# Mutations in a minibinder against an AraC effector-binding domain

The target is an AraC effector-binding domain-containing protein from an unclassified Cellulomonas.

Target sequence: MTTEEIAREVRAEQQVAVVCGRMTTEQLPGFLGGAFGEVMATVAAQGRHVAGMPFGRYVPAGDGTFDVEAGFPVDAPVVAQGRVAPSTLPGGPAVSVVHRGSYDTVAAAYELLLRSVSEAGAEPAGAPWESYLDEPGVPEPRTEVVLPYTDRPAGA

Starting binder sequence: SKEEARRKMRELARRLRKRSKVGYSPLMVFEGGDELNALVRSEFLEEVKEFIRENGLEKYFANVVELR

Structure prediction before any mutation:
């Protein structure tokens, strides 16, 4: 079986080290390469260890740009240095799925998870994020998408 | 050349993936500007470093970092 199914689980909070920026889709590949390199260098220089796959968390800014956090889970918080800052990926209930396909098709995974949460009568509890499970250049890369949720609707 | 380095590393990643049953790649290579960066799963770290050294690829890499 080659199709991944939606997983529903409670996840631990993850410490992450990130570089943040706001940019268009066209600027994203250049940003990510530099960001991942800078985060890796900072984590190593501070005696920390990368504890998970590279990830990105994307929030549309409403003007054709996105707020982007790109980096790695780490075993201990970094001290902010240059563009690299500590952050977290939230713990708690989440749904996830592994998407297999080109990155321009990943939106289907986000849509699937949003529908799953909605159909369960729940609400998103923060921005979704994606983790890159394969090296750049593979034909159908695996991307894990995670959507945190809560059972209690927030007030309008 | 950097292009040859990328090709050799991609091939190495492919070979290492055959030896791994975990659902993520044991070796990922990122390009940032003029430099390469590698994230390597712990059990393959020394093998990847040795491959880089034996093939004279050190000058293309800014970082080779362990995934713990």
């Amino acid at each position: 079986m080659t199709t991944e199914e939606i997983a529903r689980e409670v996840r631990a909070e993850q410490q992450v080290a990130v570089v943040c920026g706001r940019m268009t889709t066209e600027q994203l590949p250049g940003f990510l390469g530099g960001a991942f390199g800078e985060v890796m260098a900072t984590v190593a220089a501070q005696g920390r260890h990368v504890a998970g796959m590279p990830f990105g968390r994307y929030v549309p800014a409403g003007d054709g740009t996105f707020d982007v956090e790109a980096g790695f889970p780490v075993d201990a918080p970094v001290v902010a240095q240059g563009r690299v800052a500590p952050s977290t990926l939230p713990g708690g209930p989440a749904v996830s799925v592994v998407h297999r396909g080109s990155y321009d098709t990943v939106a289907a995974a986000y849509e699937l998870l949003l529908r799953s949460v909605s159909e369960a009568g729940a609400e998103p509890a923060g921005a979704p994020w994606e983790s890159y499970l394969d090296e750049p250049g593979v034909p159908e890369p695996r991307t894990e998408v995670v959507l945190p949720y809560t059972d209690r609707p927030a007030g309008a | 050349s950097k292009e040859e380095a990328r090709r050799k590393m991609r091939e190495l990643a492919r070979r290492l993936r055959k030896r791994s049953k975990v659902g993520y790649s044991p070796l990922m290579v990122f390009e940032g500007g003029d430099e390469l960066n590698a994230l390597v799963r712990s059990e393959f770290l020394e093998e990847v470093k040795e491959f880089i050294r034996e093939n004279g690829l050190e000058k293309y890499f800014a970082n080779v970092v362990e995934l713990r």

All structures and mutation outcomes described here are computed predictions, not measurements.

## p.Val65Trp

Val65, in the binder's third strand, rests against target Met40 and Val50. With tryptophan in its place, the mutant ranks far lower than the parent sequence, meaning the best design so far. No reliable binding pose emerges, which suggests that the large indole ring does not fit here.

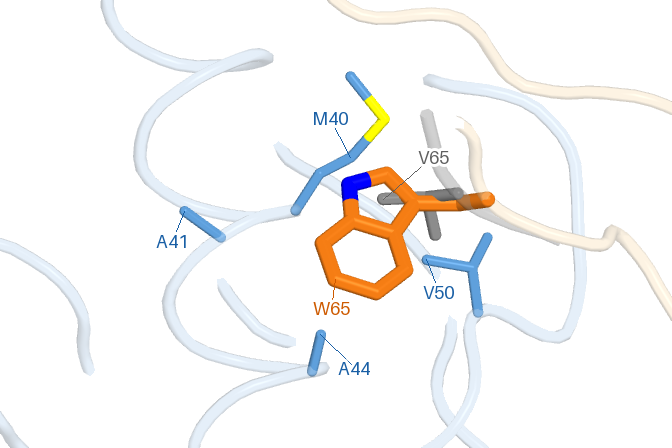
The p.Val65Trp site, with the old side chain in gray, the new one in orange, and target Met40, Ala41, Ala44 and Val50 in blue. The close-ups each come from a single predicted structure, whose polar contacts are dashed; the discussion ignores those that don't recur across predictions.

## p.Arg17Phe

In the binder's first helix, Arg17 forms a salt bridge with target Glu135. The phenylalanine mutant ranks lower. Its ring only grazes target Arg142, while binder Ser25 loses its hydrogen bond to target Glu135 and binder Met28 leaves target Met53. An uncharged ring is probably a poor partner for this acidic loop.

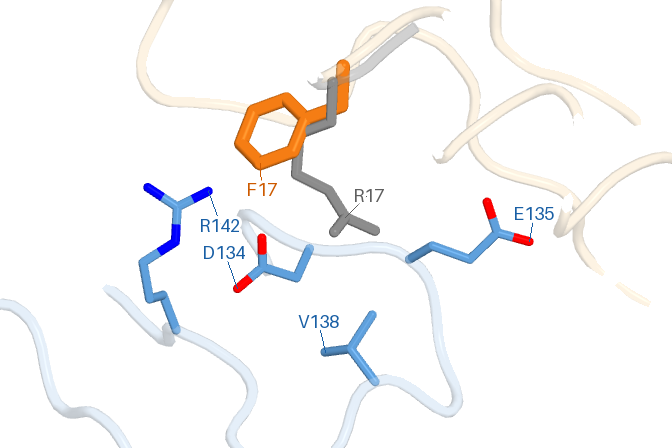
The p.Arg17Phe site with target Asp134, Glu135, Val138 and Arg142.

## p.Tyr24Arg and p.Gly32Asp

The binder's loop residue Tyr24 lies against target Met53 and Leu133, and Gly32, in its first strand, hardly reaches target Gly33 and Gly34. The double mutant ranks higher and becomes the parent sequence.

Arg24 keeps both of tyrosine's contacts, as arginine's long hydrocarbon stem allows, and Asp32 settles against target Gly34. Binder Ser25 and Leu39 gain packing, while Met28 and Val65 lose some. The closer approach to the target helix may help, but neither mutation can be credited alone.

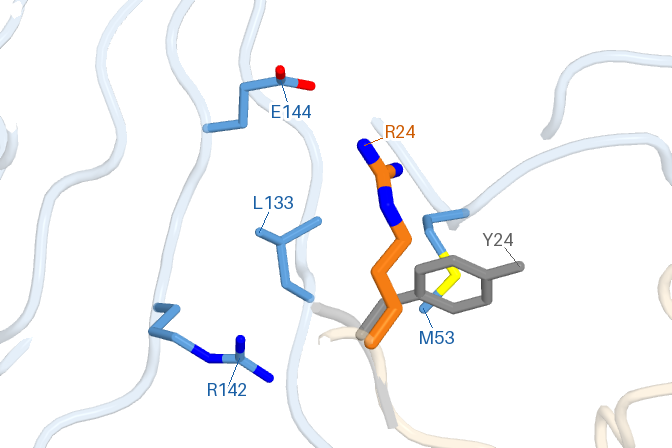
The p.Tyr24Arg site with target Met53, Leu133, Arg142 and Glu144.

## p.Met28Leu and p.Arg68Tyr

Met28, in the binder's first strand, touches target Pro54 and Glu135. The binder's last residue, Arg68, packs and hydrogen-bonds with target His49 and pairs backbones with target Val50. Together, these mutations rank far lower.

Tyr68 preserves arginine's contacts, and Leu28 even adds target Met53 and Asp134, although binder Ser25 loses its packing against Asp134. The contacts do not explain so large a drop.

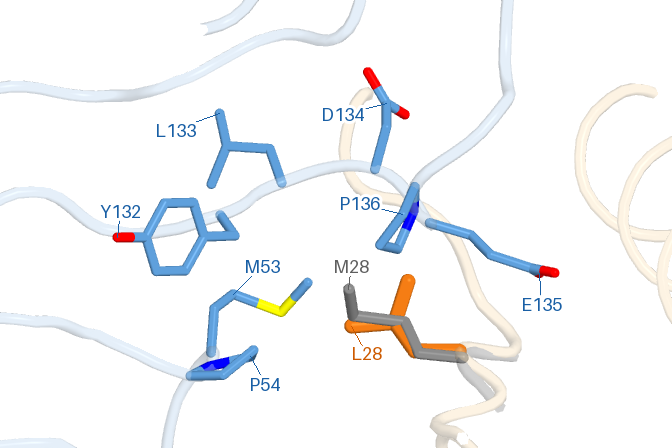
The p.Met28Leu site with target Met53, Pro54, Tyr132, Leu133, Asp134, Glu135 and Pro136.

## p.Asn37Pro

Asn37, in the binder's second strand, sits against Gly37 and Met40 of the target helix. Proline here ranks lower. It touches the same residues, so the cost may lie within the binder: proline restricts the backbone and lacks the amide hydrogen used in strand pairing.

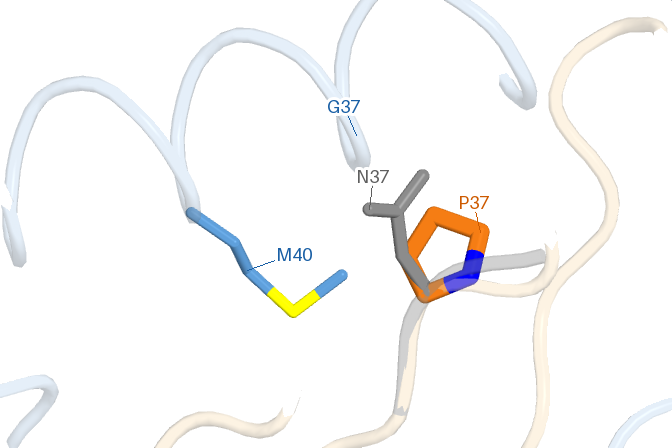
The p.Asn37Pro site with target Gly37 and Met40.

## p.Glu31Tyr

Glu31, in the binder's first strand, only brushes target Gly33 and Gly34. The tyrosine mutant ranks far lower than the parent sequence. Tyr31 is just as peripheral, while binder Leu39 loses target Met40 and binder Val65 regains target Val50. These small shifts leave the result largely unexplained.

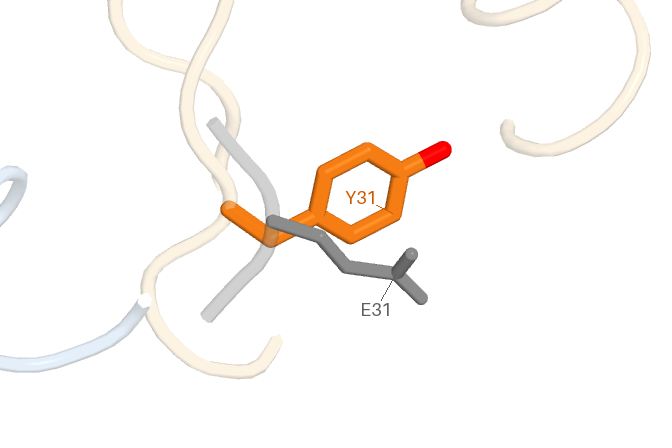
The p.Glu31Tyr site, with no target residue close enough to draw.

## p.Met28Val and p.Leu67Ile

Binder Met28 contacts target Pro54 and Glu135, and Leu67, in the binder's third strand, lies along target Val50, Ala51 and Gly52. This mutant ranks far lower.

Val28 retains only Glu135, and Ile67 trades Ala51 for target Met53. New hydrogen bonds form elsewhere, but two are lost, from binder Gly23 to target Arg142 and from binder Ser25 to target Leu133. Both new side chains branch close to the backbone, and either could alter how the binder sits.

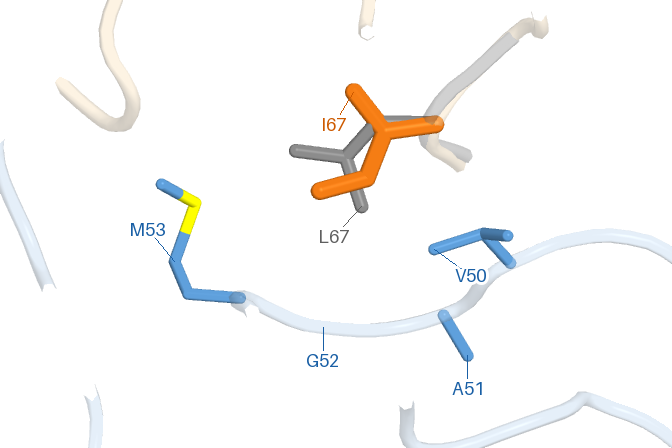
The p.Leu67Ile site with target Val50, Ala51, Gly52 and Met53.

## p.Ala38Val

Ala38, in the binder's second strand, makes marginal contact with target Met40. With valine, the design ranks lower. Val38 gains no packing, and binder Arg24 loses target Met53 and Leu133. Binder Ser25 still hydrogen-bonds to Leu133, but no longer backbone to backbone. The added bulk may disturb the binder's own packing and displace this loop.

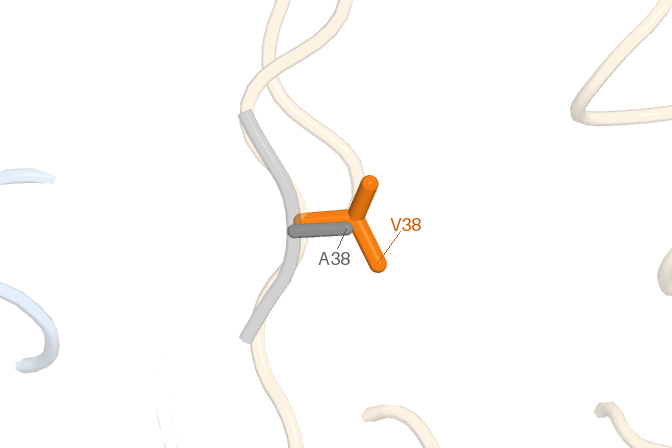
The p.Ala38Val site, with no target residue near enough to show.

## p.Ser25Tyr and p.Leu67Thr

Ser25, in the binder's loop, pairs backbones with target Leu133, touches Asp134 and hydrogen-bonds to Glu135. Binder Leu67 covers target Val50, Ala51 and Gly52. Replacing both gives a mutant that ranks far lower.

Tyr25 leans on Asp134 and Glu135 but makes neither hydrogen bond, and binder Arg17 loses its salt bridge to Glu135. Thr67 reaches only Val50, adding a hydrogen bond to its backbone. Crowding at position 25, reduced nonpolar cover at 67, or both could be responsible.

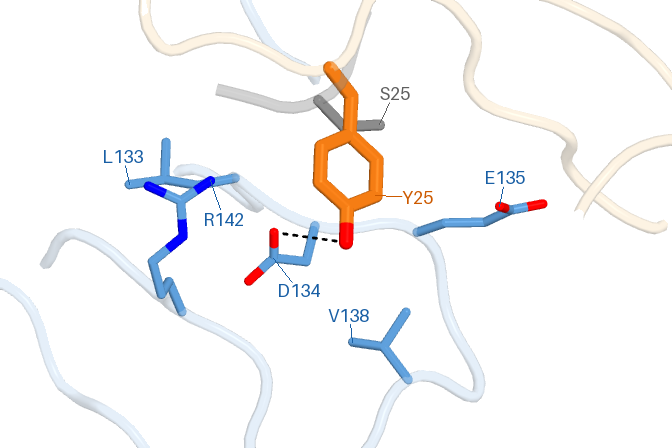
The p.Ser25Tyr site with target Leu133, Asp134, Glu135, Val138 and Arg142.

## p.Val29Glu and p.Glu31Asn

In the binder's first strand, Val29 scarcely meets target Pro136, and Glu31 skims target Gly33 and Gly34. The pair of mutations ranks far lower.

Both new residues remain peripheral, while binder Asp32 loses target Gly34 and binder Leu39 loses target Met40. Glutamate favors strands less than valine does, so the sheet may be weakened, though the change at position 31 could also contribute.

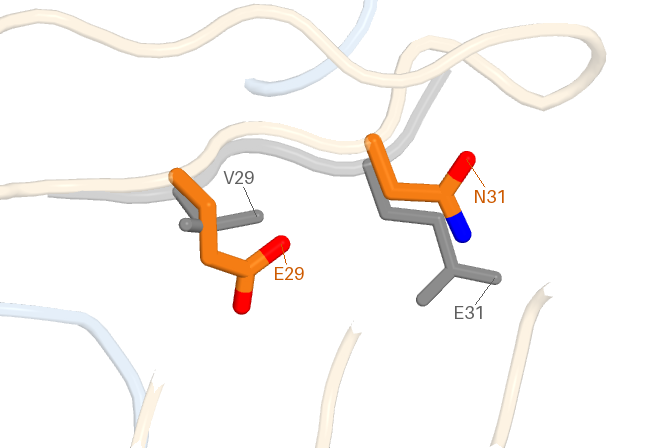
The p.Val29Glu and p.Glu31Asn sites, with no target residue close enough to draw.

## p.Arg17Gln and p.Leu27Asn

In the current parent sequence, Arg17 forms salt bridges with target Asp134 and Glu135, and first-strand Leu27 just grazes Glu135. The double mutant ranks lower.

Gln17 finds no lasting contact, Asn27 stays marginal, and binder Ser25 loses its backbone pairing with target Leu133. As with phenylalanine at position 17, the missing positive charge is a plausible cause, but it is not isolated here.

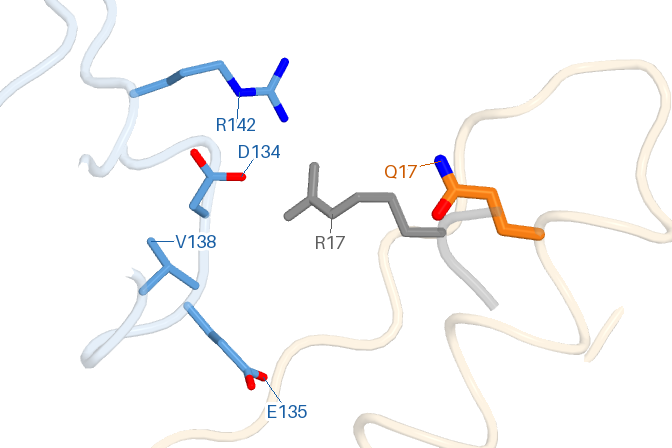
The p.Arg17Gln site with target Asp134, Glu135, Val138 and Arg142.

## p.Arg17Gly and p.Leu39Asp

Binder Arg17 pairs with target Asp134 and Glu135, while Leu39, in the binder's second strand, nestles among target Met40, Val50 and Phe72. This mutant ranks far lower and cannot be placed confidently on the target. Either mutation could account for this: glycine removes a charge and tends to loosen helices, and aspartate is costly to bury against a hydrophobic patch.

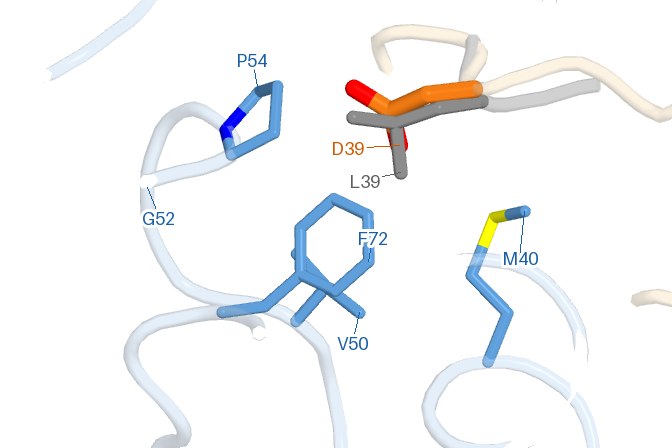
The p.Leu39Asp mutation laid onto the parent's pose, with target Met40, Val50, Gly52, Pro54 and Phe72.

## p.Asn63Gln

Asn63, in the binder's third strand, touches target Ala41. The glutamine mutant ranks higher and is carried forward as the parent sequence.

Gln63 hydrogen-bonds to the backbone of target Gly37 and Ala41 and lies against Met40 and Ala41. Binder Met28 also recovers target Met53. One extra methylene probably gives the same amide group the reach it needs to engage the target helix.

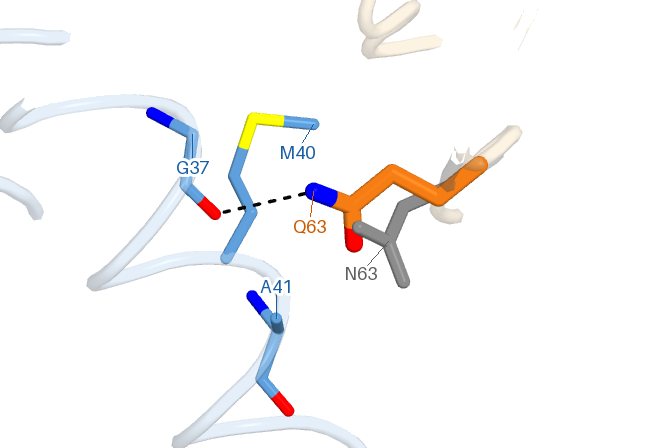
The p.Asn63Gln site with target Gly37, Met40 and Ala41.

## p.Glu31Ala and p.Leu39Met

Binder Glu31 sits at the fringe of target Gly33 and Gly34, and binder Leu39 now contacts target Val50 and Phe72. Against the new parent sequence, the mutant ranks lower.

Ala31 stays at the fringe, while Met39 keeps Phe72 but exchanges Val50 for target Met53. Leucine's branched shape may fit this patch better, although losing Glu31 could equally be the cause.

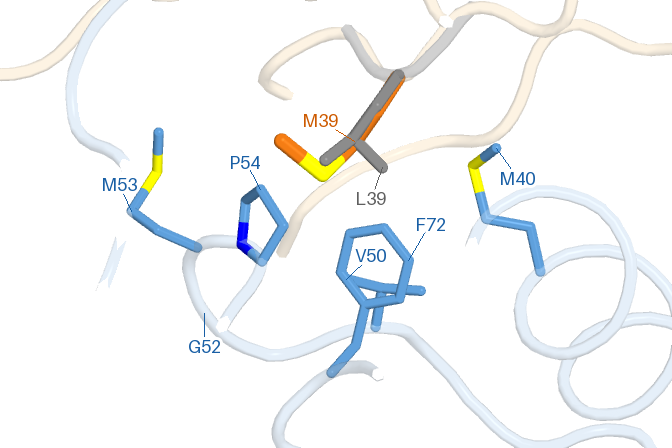
The p.Leu39Met site with target Met40, Val50, Gly52, Met53, Pro54 and Phe72.

## p.Leu27Glu and p.Gln63Met

Binder Leu27 lightly touches target Glu135. Binder Gln63 hydrogen-bonds to target Gly37 and Ala41 and rests on Met40 and Ala41. With both replaced, the design ranks far lower, and no dependable pose is predicted. Methionine cannot reproduce the amide's hydrogen bonds, and Glu27 may be repelled by the target's acidic loop, so either may contribute.

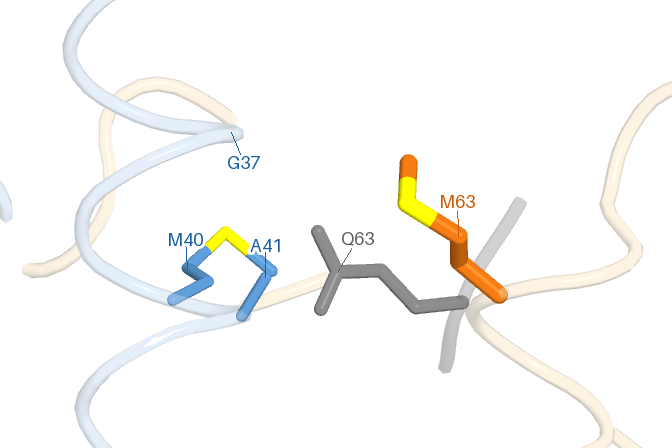
The p.Gln63Met mutation laid onto the parent's pose, with target Gly37, Met40 and Ala41.

## p.Leu67Ile

Binder Leu67, which spans target Val50, Ala51 and Gly52, now changes alone. The isoleucine mutant ranks lower.

Ile67 again swaps Ala51 for target Met53. Binder Met28 loses its own contact with Met53, and binder Arg24 loses a salt bridge to target Glu144 that is present in this parent. Because leucine and isoleucine are isomers, the preference probably reflects shape.

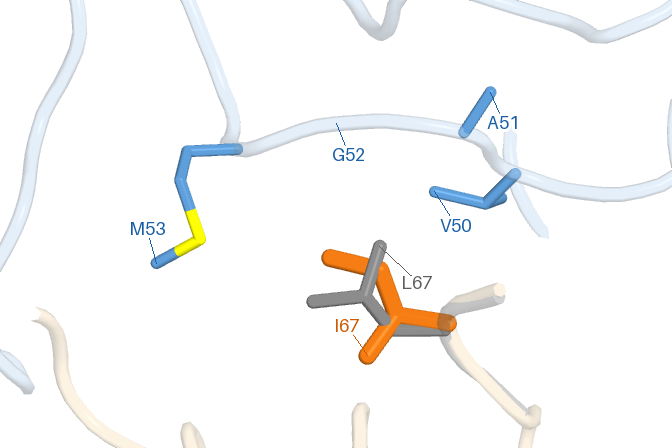
The p.Leu67Ile site with target Val50, Ala51, Gly52 and Met53.

## p.Val65Gly

Binder Val65 now leans only on target Met40. The glycine mutant ranks about the same, and the parent sequence is retained. Gly65 hardly touches Met40, and no other contact changes. Taken with the tryptophan result, this suggests that valine's packing contributes little but that room here is limited.

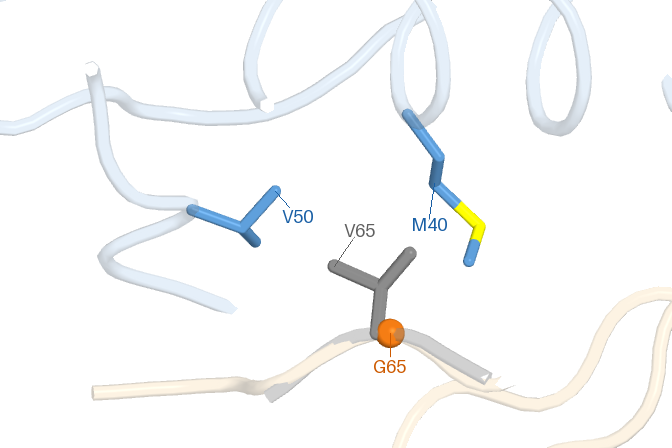
The p.Val65Gly site with target Met40 and Val50.

## p.Ala38Phe

Binder Ala38 lies just within reach of target Met40. Phenylalanine at this position ranks far lower.

The ring gains no real contact. Among other shifts, binder Arg24 loses its salt bridge to target Glu144, and binder Asn37 leaves target Gly37. As with valine, the likely cause is extra bulk distorting the binder itself.

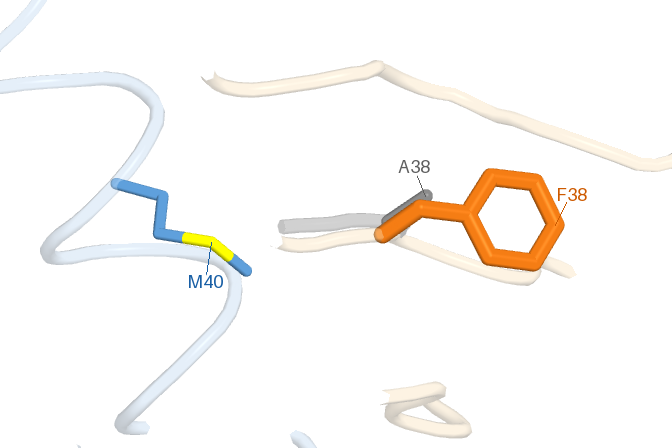
The p.Ala38Phe site with target Met40.

## The design with p.Tyr24Arg, p.Gly32Asp and p.Asn63Gln

The best design carries these three mutations. It ranks far higher than the starting sequence, and its interface is predicted with confidence.

Final binder sequence: SKEEARRKMRELARRLRKRSKVGRSPLMVFEDGDELNALVRSEFLEEVKEFIRENGLEKYFAQVVELR

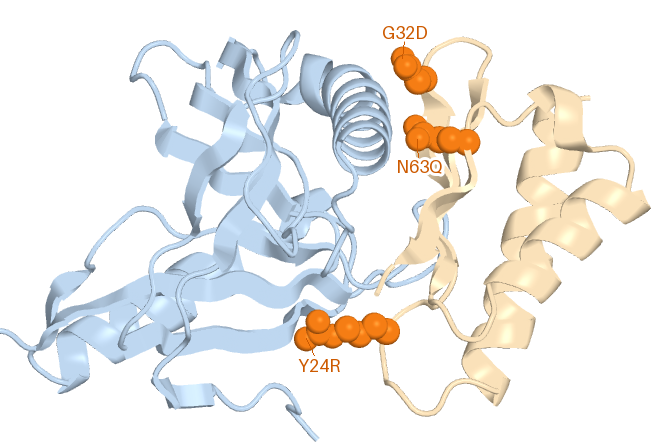
The whole final complex, with the target in pale blue, the binder in pale orange, and side chains that differ from the start as orange spheres.

## What the predictions favor against this target

The predictions favor a binder sheet that covers the target's hydrophobic surface. Binder Phe30, which no mutant tests, contacts target Phe36, Met40, Pro54 and Phe72, supported by binder Met28, Leu39 and Leu67. Leucine is preferred to isoleucine at 67, whereas the evidence for methionine at 28 and leucine at 39 comes only from double mutants.

Polar contacts surround this patch. The favored binder has a positive Arg17 facing target Asp134, a small Ser25 pairing backbones with target Leu133, and an amide at Gln63 long enough to reach the target helix backbone. Binder Arg68 adds backbone pairing with target Val50. Arg24 and Asp32 are favored as a pair, reaching target Glu144 and Gly34 respectively.

Changes to avoid in the binder include a large ring at 65, proline at 37 and added bulk at 38. Every mutant that replaces Glu31 also ranks lower, so even a residue that scarcely meets the target can matter to predicted binding.